# A minibinder for a bacterial CMP/dCMP-type deaminase domain-containing protein

This site on a bacterial CMP/dCMP-type deaminase domain-containing protein offers a few hydrophobic side chains scattered among polar and charged ones. A binder has to cover the former without cutting the latter off from water or a hydrogen-bond partner.

Target sequence: MKQDKNFIRDAIEMAKSSKLKGNLPYGCILVNKEGEVVLKGENTINTDHDMLAHAEINMLSEASKIFSHSDLSSFTIYTSDEPCPMCASAIYWTGVGKLVYGLSKPEYYNIVGKENPNWVFEISAREVLAKGRRNVEVVGPILEEEAAKLHVN

Starting binder, 64 residues: MLTLEEFAEEHLRFIAFARGIDPSALDLSDPELREGTRETGAEFYRKQGGDPEEAKRVFDRLFN

Co-folded model of the target and the binder:
């Protein structure tokens, strides 16, 4: 959808902001049922010295503190990249109802390769979320070429 | 009880791990690596109550 593309571009802007600060190029936003951006997240792994400080984790941890589980069930998280298994699990546990992502993991691996086993973790966000009993709607990839630009040199 | 110098060296190894590479594979002449290590390490040190300009000077020495 046109609105989904605009929100994915917002997530990509957060990824650009993260990269500019010396962190990894990942970003996300949280949108309520009215279509308003209510939170933004960026990767802070390097600035926090914390391997768990993914954009999704940072934002969803904050969202859990300020929104009810019931409210979150009507919200959508938009991510520049398909969430890793940790972040997909966090989406499930927070109760967020919908995930929209930009760059898929298969295309990410086509770009960066799989030579270093430390960063290859091949479980899709759909696989993770499908194991939960509550349905989480998943849309993606969207604007995959635009989302990929932060990983290409 | 890491000294600032010890932290600077550890932060560089941490960045390598976050990128999924062995620290020995880092290109220490890469300006983007140098700036990213310096700025992110200084920001972390500031969050701990330290002087970020002191941290930046230590990182500058690490890269000479």
């Amino acid at each position: 959808m046109k609105q989904d593309k605009n929100f994915i571009r917002d997530a990509i802007e957060m990824a650009k902001s993260s990269k500019l600060k010396g962190n990894l190029p990942y970003g996300c936003i949280l949108v309520n049922k009215e279509g308003e951006v209510v939170l933004k997240g960026e990767n802070t792994i390097n600035t926090d010295h914390d391997m768990l400080a993914h954009a999704e984790i940072n934002m969803l941890s904050e969202a859990s503190k300020i929104f009810s589980h019931s409210d979150l069930s009507s919200f959508t998280i938009y991510t520049s990249d398909e969430p890793c298994p940790m972040c997909a699990s966090a989406i499930y546990w927070t109760g967020v109802g919908k995930l929209v992502y930009g760059l898929s993991k298969p295309e990410y691996y086509n770009i960066v390769g799989k030579e270093n086993p430390n960063w290859v973790f091949e479980i899709s966000a759909r696989e993770v979320l499908a194991k939960g009993r509550r349905n989480v709607e998943v849309v993606g990839p969207i604007l995959e070429e635009e989302a990929a630009k932060l990983h290409v040199n | 009880m890491l000294t600032l110098e010890e932290f600077a060296e550890e932060h560089l190894r941490f960045i390598a791990f976050a990128r999924g590479i062995d620290p020995s594979a880092l290109d220490l002449s890469d300006p983007e690596l140098r700036e990213g290590t310096r700025e992110t390490g200084a920001e972390f040190y500031r969050k701990q109550g330290g002087d970020p300009e002191e941290a930046k000077r230590v990182f500058d020495r690490l890269f000479n």

At the start, the binder's first helix lies against target Ile45, Asn46, His49, Asp50 and Met51, while its second meets target Gly22 and Asn46 through His49. All structures and binding effects here are inferred by computation, not observed. Each round makes one or more swaps in the reference, meaning the best binder so far.

Round 1. Ile15Thr changes a first-helix residue that rests against target Asn46. The predicted consequence for complex formation is a gain, and the swap is kept. Thr15 only grazes Asn46, but binder His11 gains a hydrogen bond to that residue's backbone and packs against target His49. The shorter side chain may let the helix settle closer.

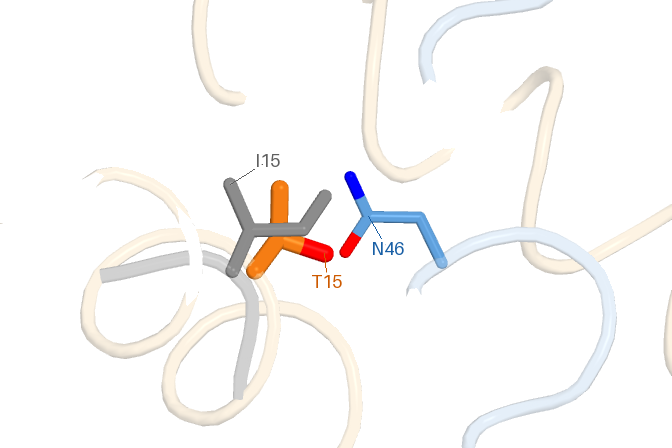
Ile15Thr beside target Asn46, with the old side chain gray, the new one orange and target residues blue. Each close-up shows one of several predicted models, with close polar atoms joined by dashes; the description keeps to bonds found in a majority of the models.

Round 2. Glu10Leu/Phe14Gln/Phe17Leu/Lys47Arg alters both helices. Binder Glu10 skims target His49, Phe14 covers target Ile45, His49, Asp50 and Met51, Phe17 meets target Met51 and Asn118, and Lys47 forms a salt bridge with target Asp48. Modelled affinity versus the reference is far lower, and the set is dropped. No reliable complex emerges. Losing two aromatic rings is a plausible cause, though the four effects cannot be separated.

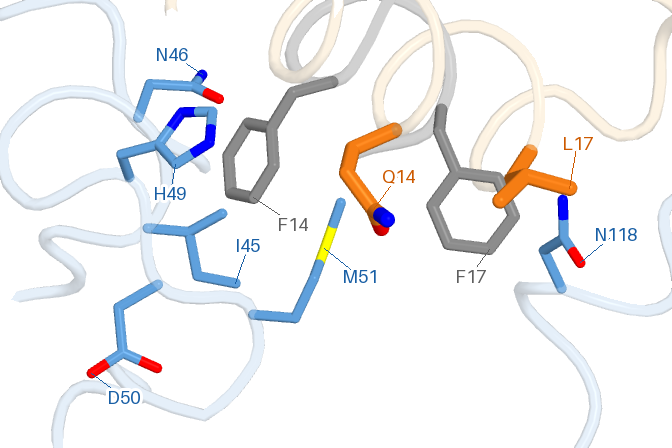
Phe14Gln/Phe17Leu overlaid on the earlier pose, with target Ile45, Asn46, His49, Asp50, Met51 and Asn118.

Round 3. Glu39Arg reverses a charge on the second helix, at a position with no steady target contact. After this swap, predicted affinity is far lower, so Glu39 stays. The binder has no dependable placement, and the old contacts do not explain why. Repulsion from nearby target Lys21 is one possibility.

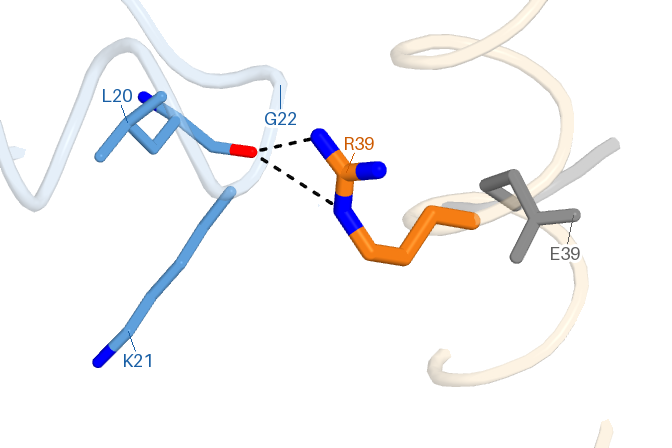
Glu39Arg with target Leu20, Lys21 and Gly22.

Round 4. Phe7Tyr adds a hydroxyl to a first-helix ring that leans on target His49. The computed effect on binding is a large loss, and Phe7 remains. The bound arrangement becomes uncertain, perhaps because the hydroxyl finds neither room nor a polar partner.

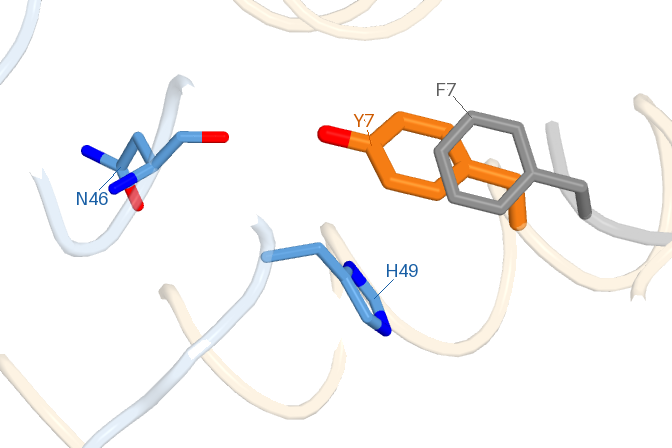
Phe7Tyr overlaid on the earlier pose, with target Asn46 and His49.

Round 5. Thr40Gln lengthens a second-helix residue seated against target Gly22, Asn46 and Thr47. Relative to the reference, expected affinity is much lower, and the swap is discarded. The complex cannot be modelled with confidence. Contact with a glycine suggests a close approach to the target backbone, which may leave no space for glutamine.

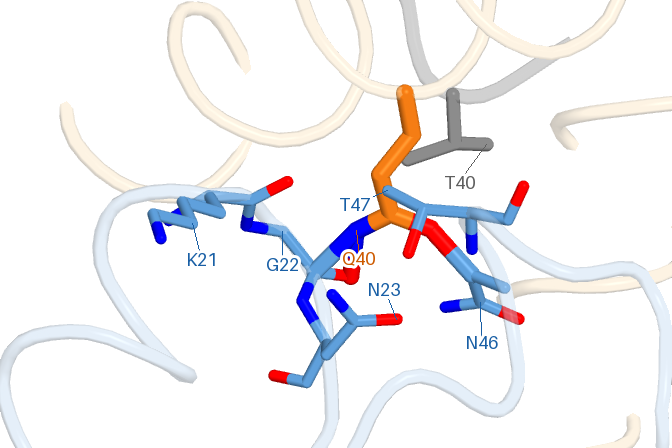
Thr40Gln with target Lys21, Gly22, Asn23, Asn46 and Thr47.

Round 6. Glu10Ala removes a first-helix carboxylate from a residue that lightly touches target His49. With alanine in place, predicted affinity is lower, so the reference stands. Ala10 keeps the light contact, but binder His11 loses its hydrogen bond to the backbone of target Asn46. Glutamate may help indirectly, by positioning its neighbour.

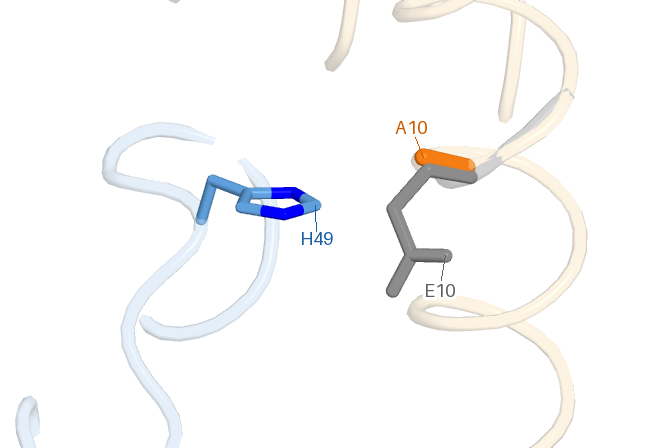
Glu10Ala beside target His49.

Round 7. Phe14Tyr modifies the ring that spans target Ile45, His49, Asp50 and Met51. For complex formation, the prediction is a large loss, and Phe14 is retained. No trustworthy pose results. The ring probably fits snugly, so an added hydroxyl would either clash or shed its water without compensation.

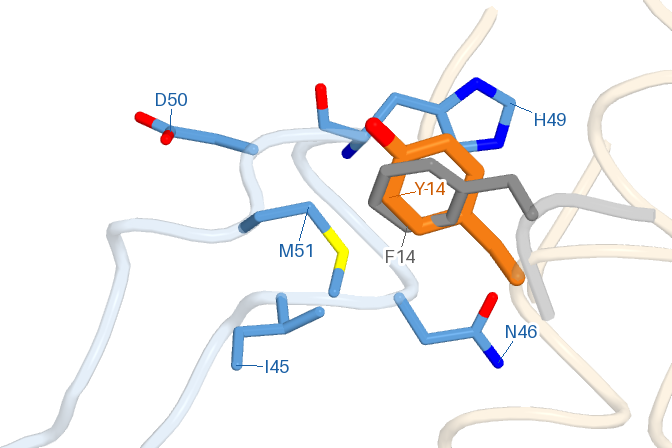
Phe14Tyr with target Ile45, Asn46, His49, Asp50 and Met51.

Round 8. Thr40Ile puts a larger, nonpolar side chain where threonine meets target Gly22, Asn46 and Thr47. Modelled affinity falls far below that of the reference, which is unchanged. The binder finds no convincing position. Since polar glutamine and nonpolar isoleucine fare alike, size is the likelier problem.

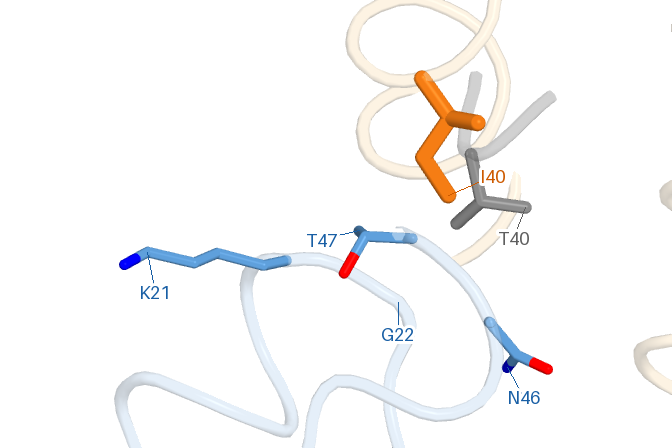
Thr40Ile with target Lys21, Gly22, Asn46 and Thr47.

Round 9. Phe17Glu/Arg19Lys/Glu43Leu/Phe44Tyr changes two residues on each helix. Binder Phe17 lies on target Met51 and Asn118, Arg19 brushes target Leu24 and Trp119, Glu43 meets target Thr47, and Phe44 covers target Thr47, Asp48 and His49. After these swaps, computed affinity is far lower, and none is carried forward. The pose is unresolved. A carboxylate beside target Met51 could be costly, but that swap is not tested alone.

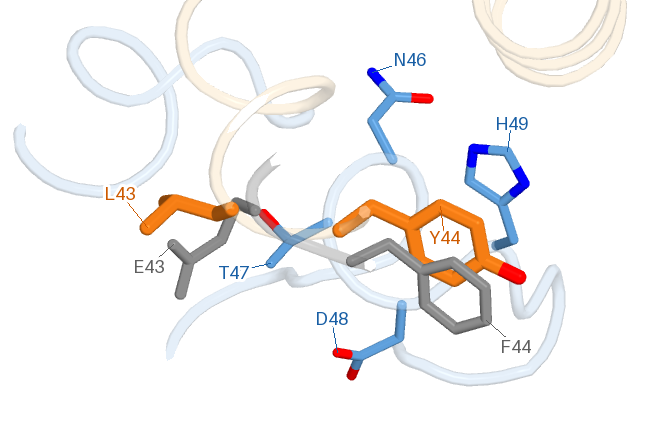
Glu43Leu/Phe44Tyr with target Asn46, Thr47, Asp48 and His49.

Round 10. Arg19Ile replaces a charged residue at the end of the first helix, in marginal contact with target Leu24 and Trp119. It makes essentially no difference to predicted binding, so Arg19 stays. Ile19 only skims those two residues and target Asn46. It may reach too little of the hydrophobic surface to benefit.

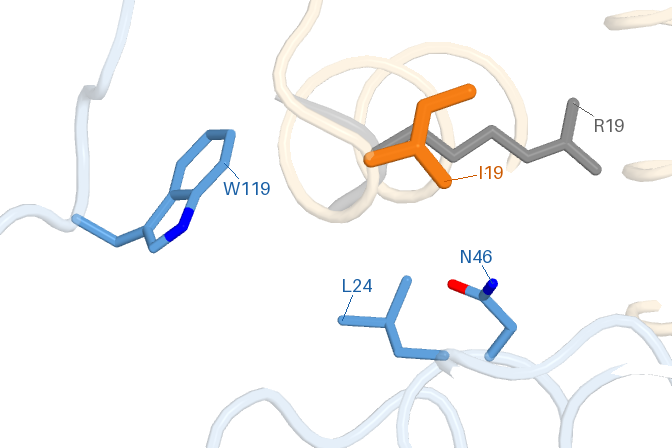
Arg19Ile with target Leu24, Asn46 and Trp119.

Round 11. Thr40Ser takes a methyl group from the residue facing target Gly22, Asn46 and Thr47. Expected affinity is higher, and this variant becomes the reference. Ser40 keeps the first two contacts and releases Thr47. Binder Phe14 now reaches target Asn46, Phe17 shifts from target Asn118 to Trp119, and Glu32 forms a salt bridge with target Lys19. Meanwhile, binder Phe7 loses its packing against target His49, and His11 its hydrogen bond to the target Asn46 backbone. Less bulk at this tight spot apparently lets the binder reseat, consistent with rounds 5 and 8.

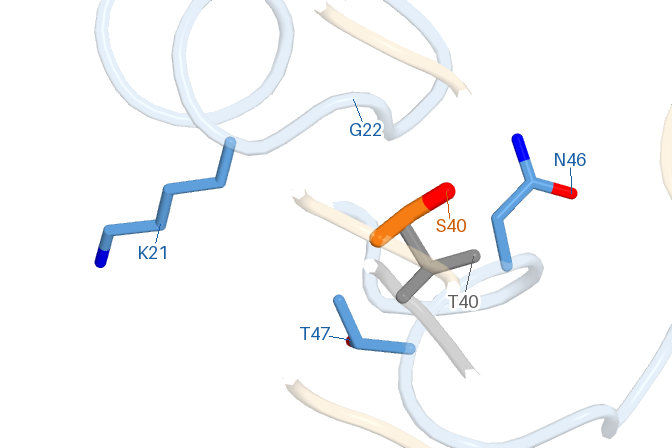
Thr40Ser with target Lys21, Gly22, Asn46 and Thr47.

Round 12. Lys47Arg exchanges the second-helix cation paired with target Asp48. After the exchange, modelled affinity is lower, and lysine is retained. Arg47 still makes the salt bridge, so the contacts do not account for the loss. The broader guanidinium group may simply fit less well.

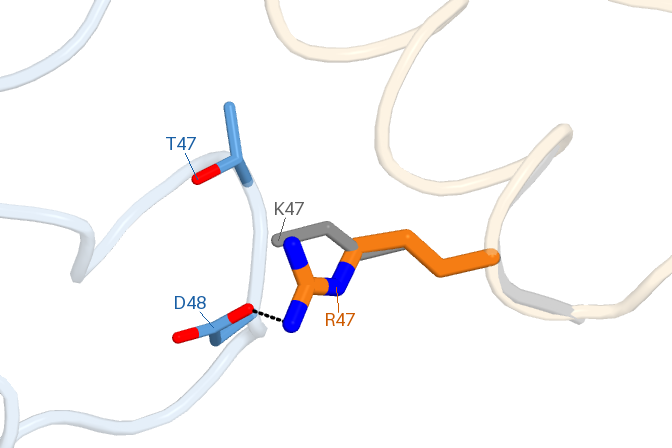
Lys47Arg with target Thr47 and Asp48.

Round 13. Phe44Tyr adds a hydroxyl to the second-helix ring lying across target Thr47, Asp48 and His49. The computed effect on binding is about nil, and the reference keeps Phe44. Tyr44 covers the same residues, and a backbone-to-backbone hydrogen bond appears between binder Ser40 and target Lys21. The hydroxyl may be tolerated here because it can stay solvated.

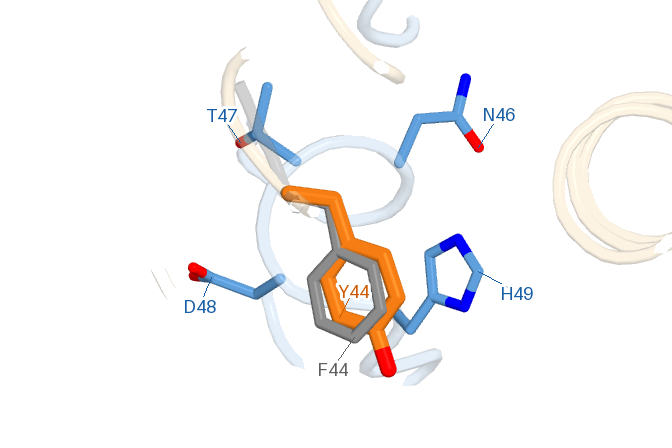
Phe44Tyr with target Asn46, Thr47, Asp48 and His49.

Round 14. Phe14Ser/Ile21Leu/Glu39Leu/Glu43Leu involves both helices and the loop between them. Binder Phe14 sits on target Ile45, Asn46, His49, Asp50 and Met51, Ile21 grazes target Asn116, Glu39 grazes target Lys21, and Glu43 rests on target Thr47. Predicted affinity versus the reference is far lower, and the set is rejected. No credible complex is obtained. Removing the broadly contacting ring is the obvious suspect, although the other swaps may contribute.

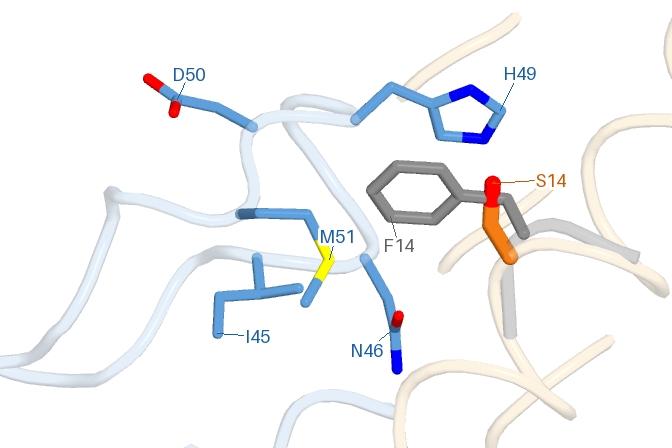
Phe14Ser overlaid on the earlier pose, with target Ile45, Asn46, His49, Asp50 and Met51.

Round 15. Asp22Pro/Glu32Arg/Glu43Lys/Phe44Trp alters the loop and second helix. Binder Asp22 has no lasting target contact, Glu32 pairs with target Lys19, Glu43 touches target Thr47, and Phe44 spans target Thr47 through His49. With these swaps, expected affinity is much lower, and the reference holds. The binding mode is undetermined. Charge reversal opposite target Lys19, a bulkier ring and a stiffer loop are all possible causes, with none isolated.

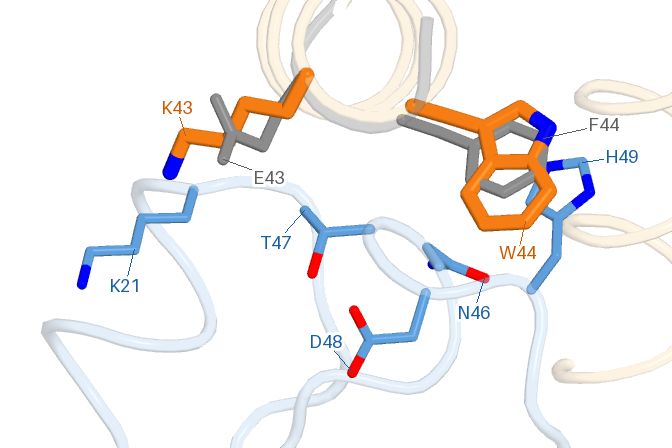
Glu43Lys/Phe44Trp overlaid on the earlier pose, with target Lys21, Asn46, Thr47, Asp48 and His49.

Round 16. Thr15Val/Arg19Phe/Asp22Ser/Phe44Tyr spans both helices and the loop. Binder Thr15 lightly touches target Asn46, Arg19 skims target Leu24 and Trp119, Asp22 has no steady target partner, and Phe44 covers target Thr47 through His49. The predicted consequence for binding is a gain, and all four swaps enter the reference. Val15 packs against target Asn46 and Phe19 against target Leu24, while Tyr44 keeps the ring's contacts and Ser22 stays unengaged. Binder Phe17 moves its packing and a backbone hydrogen bond from target Trp119 to Asn118. Because Phe44Tyr alone is neutral, fuller nonpolar contact at positions 15 and 19 is a reasonable explanation, but no single swap can be credited.

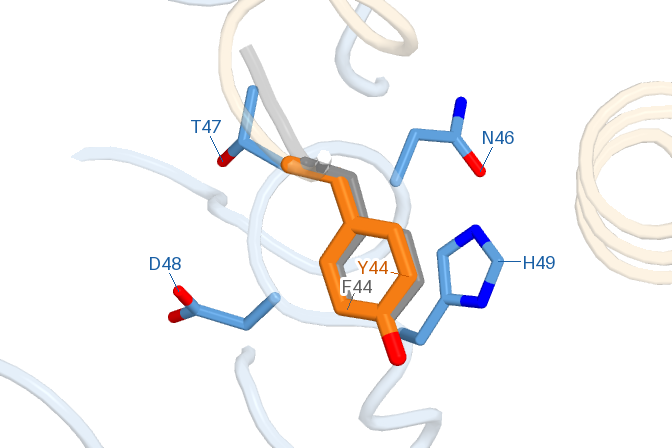
Phe44Tyr alongside target Asn46, Thr47, Asp48 and His49.

Round 17. Ala18Ser/Gln48Leu changes one residue on each helix. Binder Ala18 touches target Met51 and makes a backbone hydrogen bond to target Trp119, whereas Gln48 has no persistent target contact. After this pair, modelled affinity is higher, and both are kept. Ser18 stays against target Met51 and hydrogen-bonds to target Asn46 in place of Trp119. Leu48 remains off the interface, and binder Phe17 loses its contacts with target Asn118. The small hydroxyl may help by satisfying the asparagine's amide, and leucine may stabilise the helix, but their contributions are not separated.

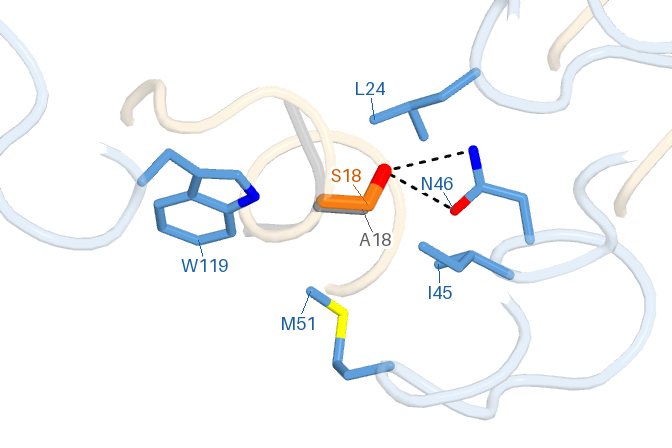
Ala18Ser with target Leu24, Ile45, Asn46, Met51 and Trp119.

The round 17 design is the best overall, carrying Ile15Val/Ala18Ser/Arg19Phe/Asp22Ser/Thr40Ser/Phe44Tyr/Gln48Leu relative to the start. Its predicted binding is far better than the starting binder's, and its interface is modelled with confidence.

Final sequence: MLTLEEFAEEHLRFVAFSFGISPSALDLSDPELREGTRESGAEYYRKLGGDPEEAKRVFDRLFN

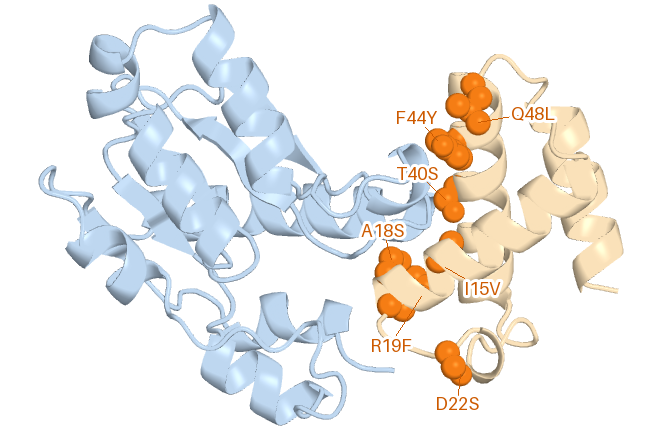
The final complex, with the target pale blue, the binder pale orange and side chains that differ from the start as orange spheres.

The predictions favor a binder whose two helices close around the target stretch from Ile45 to Met51. On the first helix, they favor phenylalanine at position 14, flanked by His11 hydrogen-bonding to target His49 and Phe17 lying on target Met51 and Trp119. Position 15 appears to suit threonine or valine, both smaller than the original isoleucine. Serine at 18 for target Asn46 and phenylalanine at 19 for target Leu24 are supported only in combination with other swaps.

On the second helix, the predictions favor a small residue such as serine at 40, phenylalanine or tyrosine at 44, and lysine at 47 opposite target Asp48. Binder Glu43 rests on target Thr47 but is never tested alone. They disfavor tyrosine at 7 or 14, extra bulk at 40, and arginine at 47. Binder Glu10 and Glu39 also look worth keeping despite their scant contacts, since alanine at the first and arginine at the second each lower predicted affinity.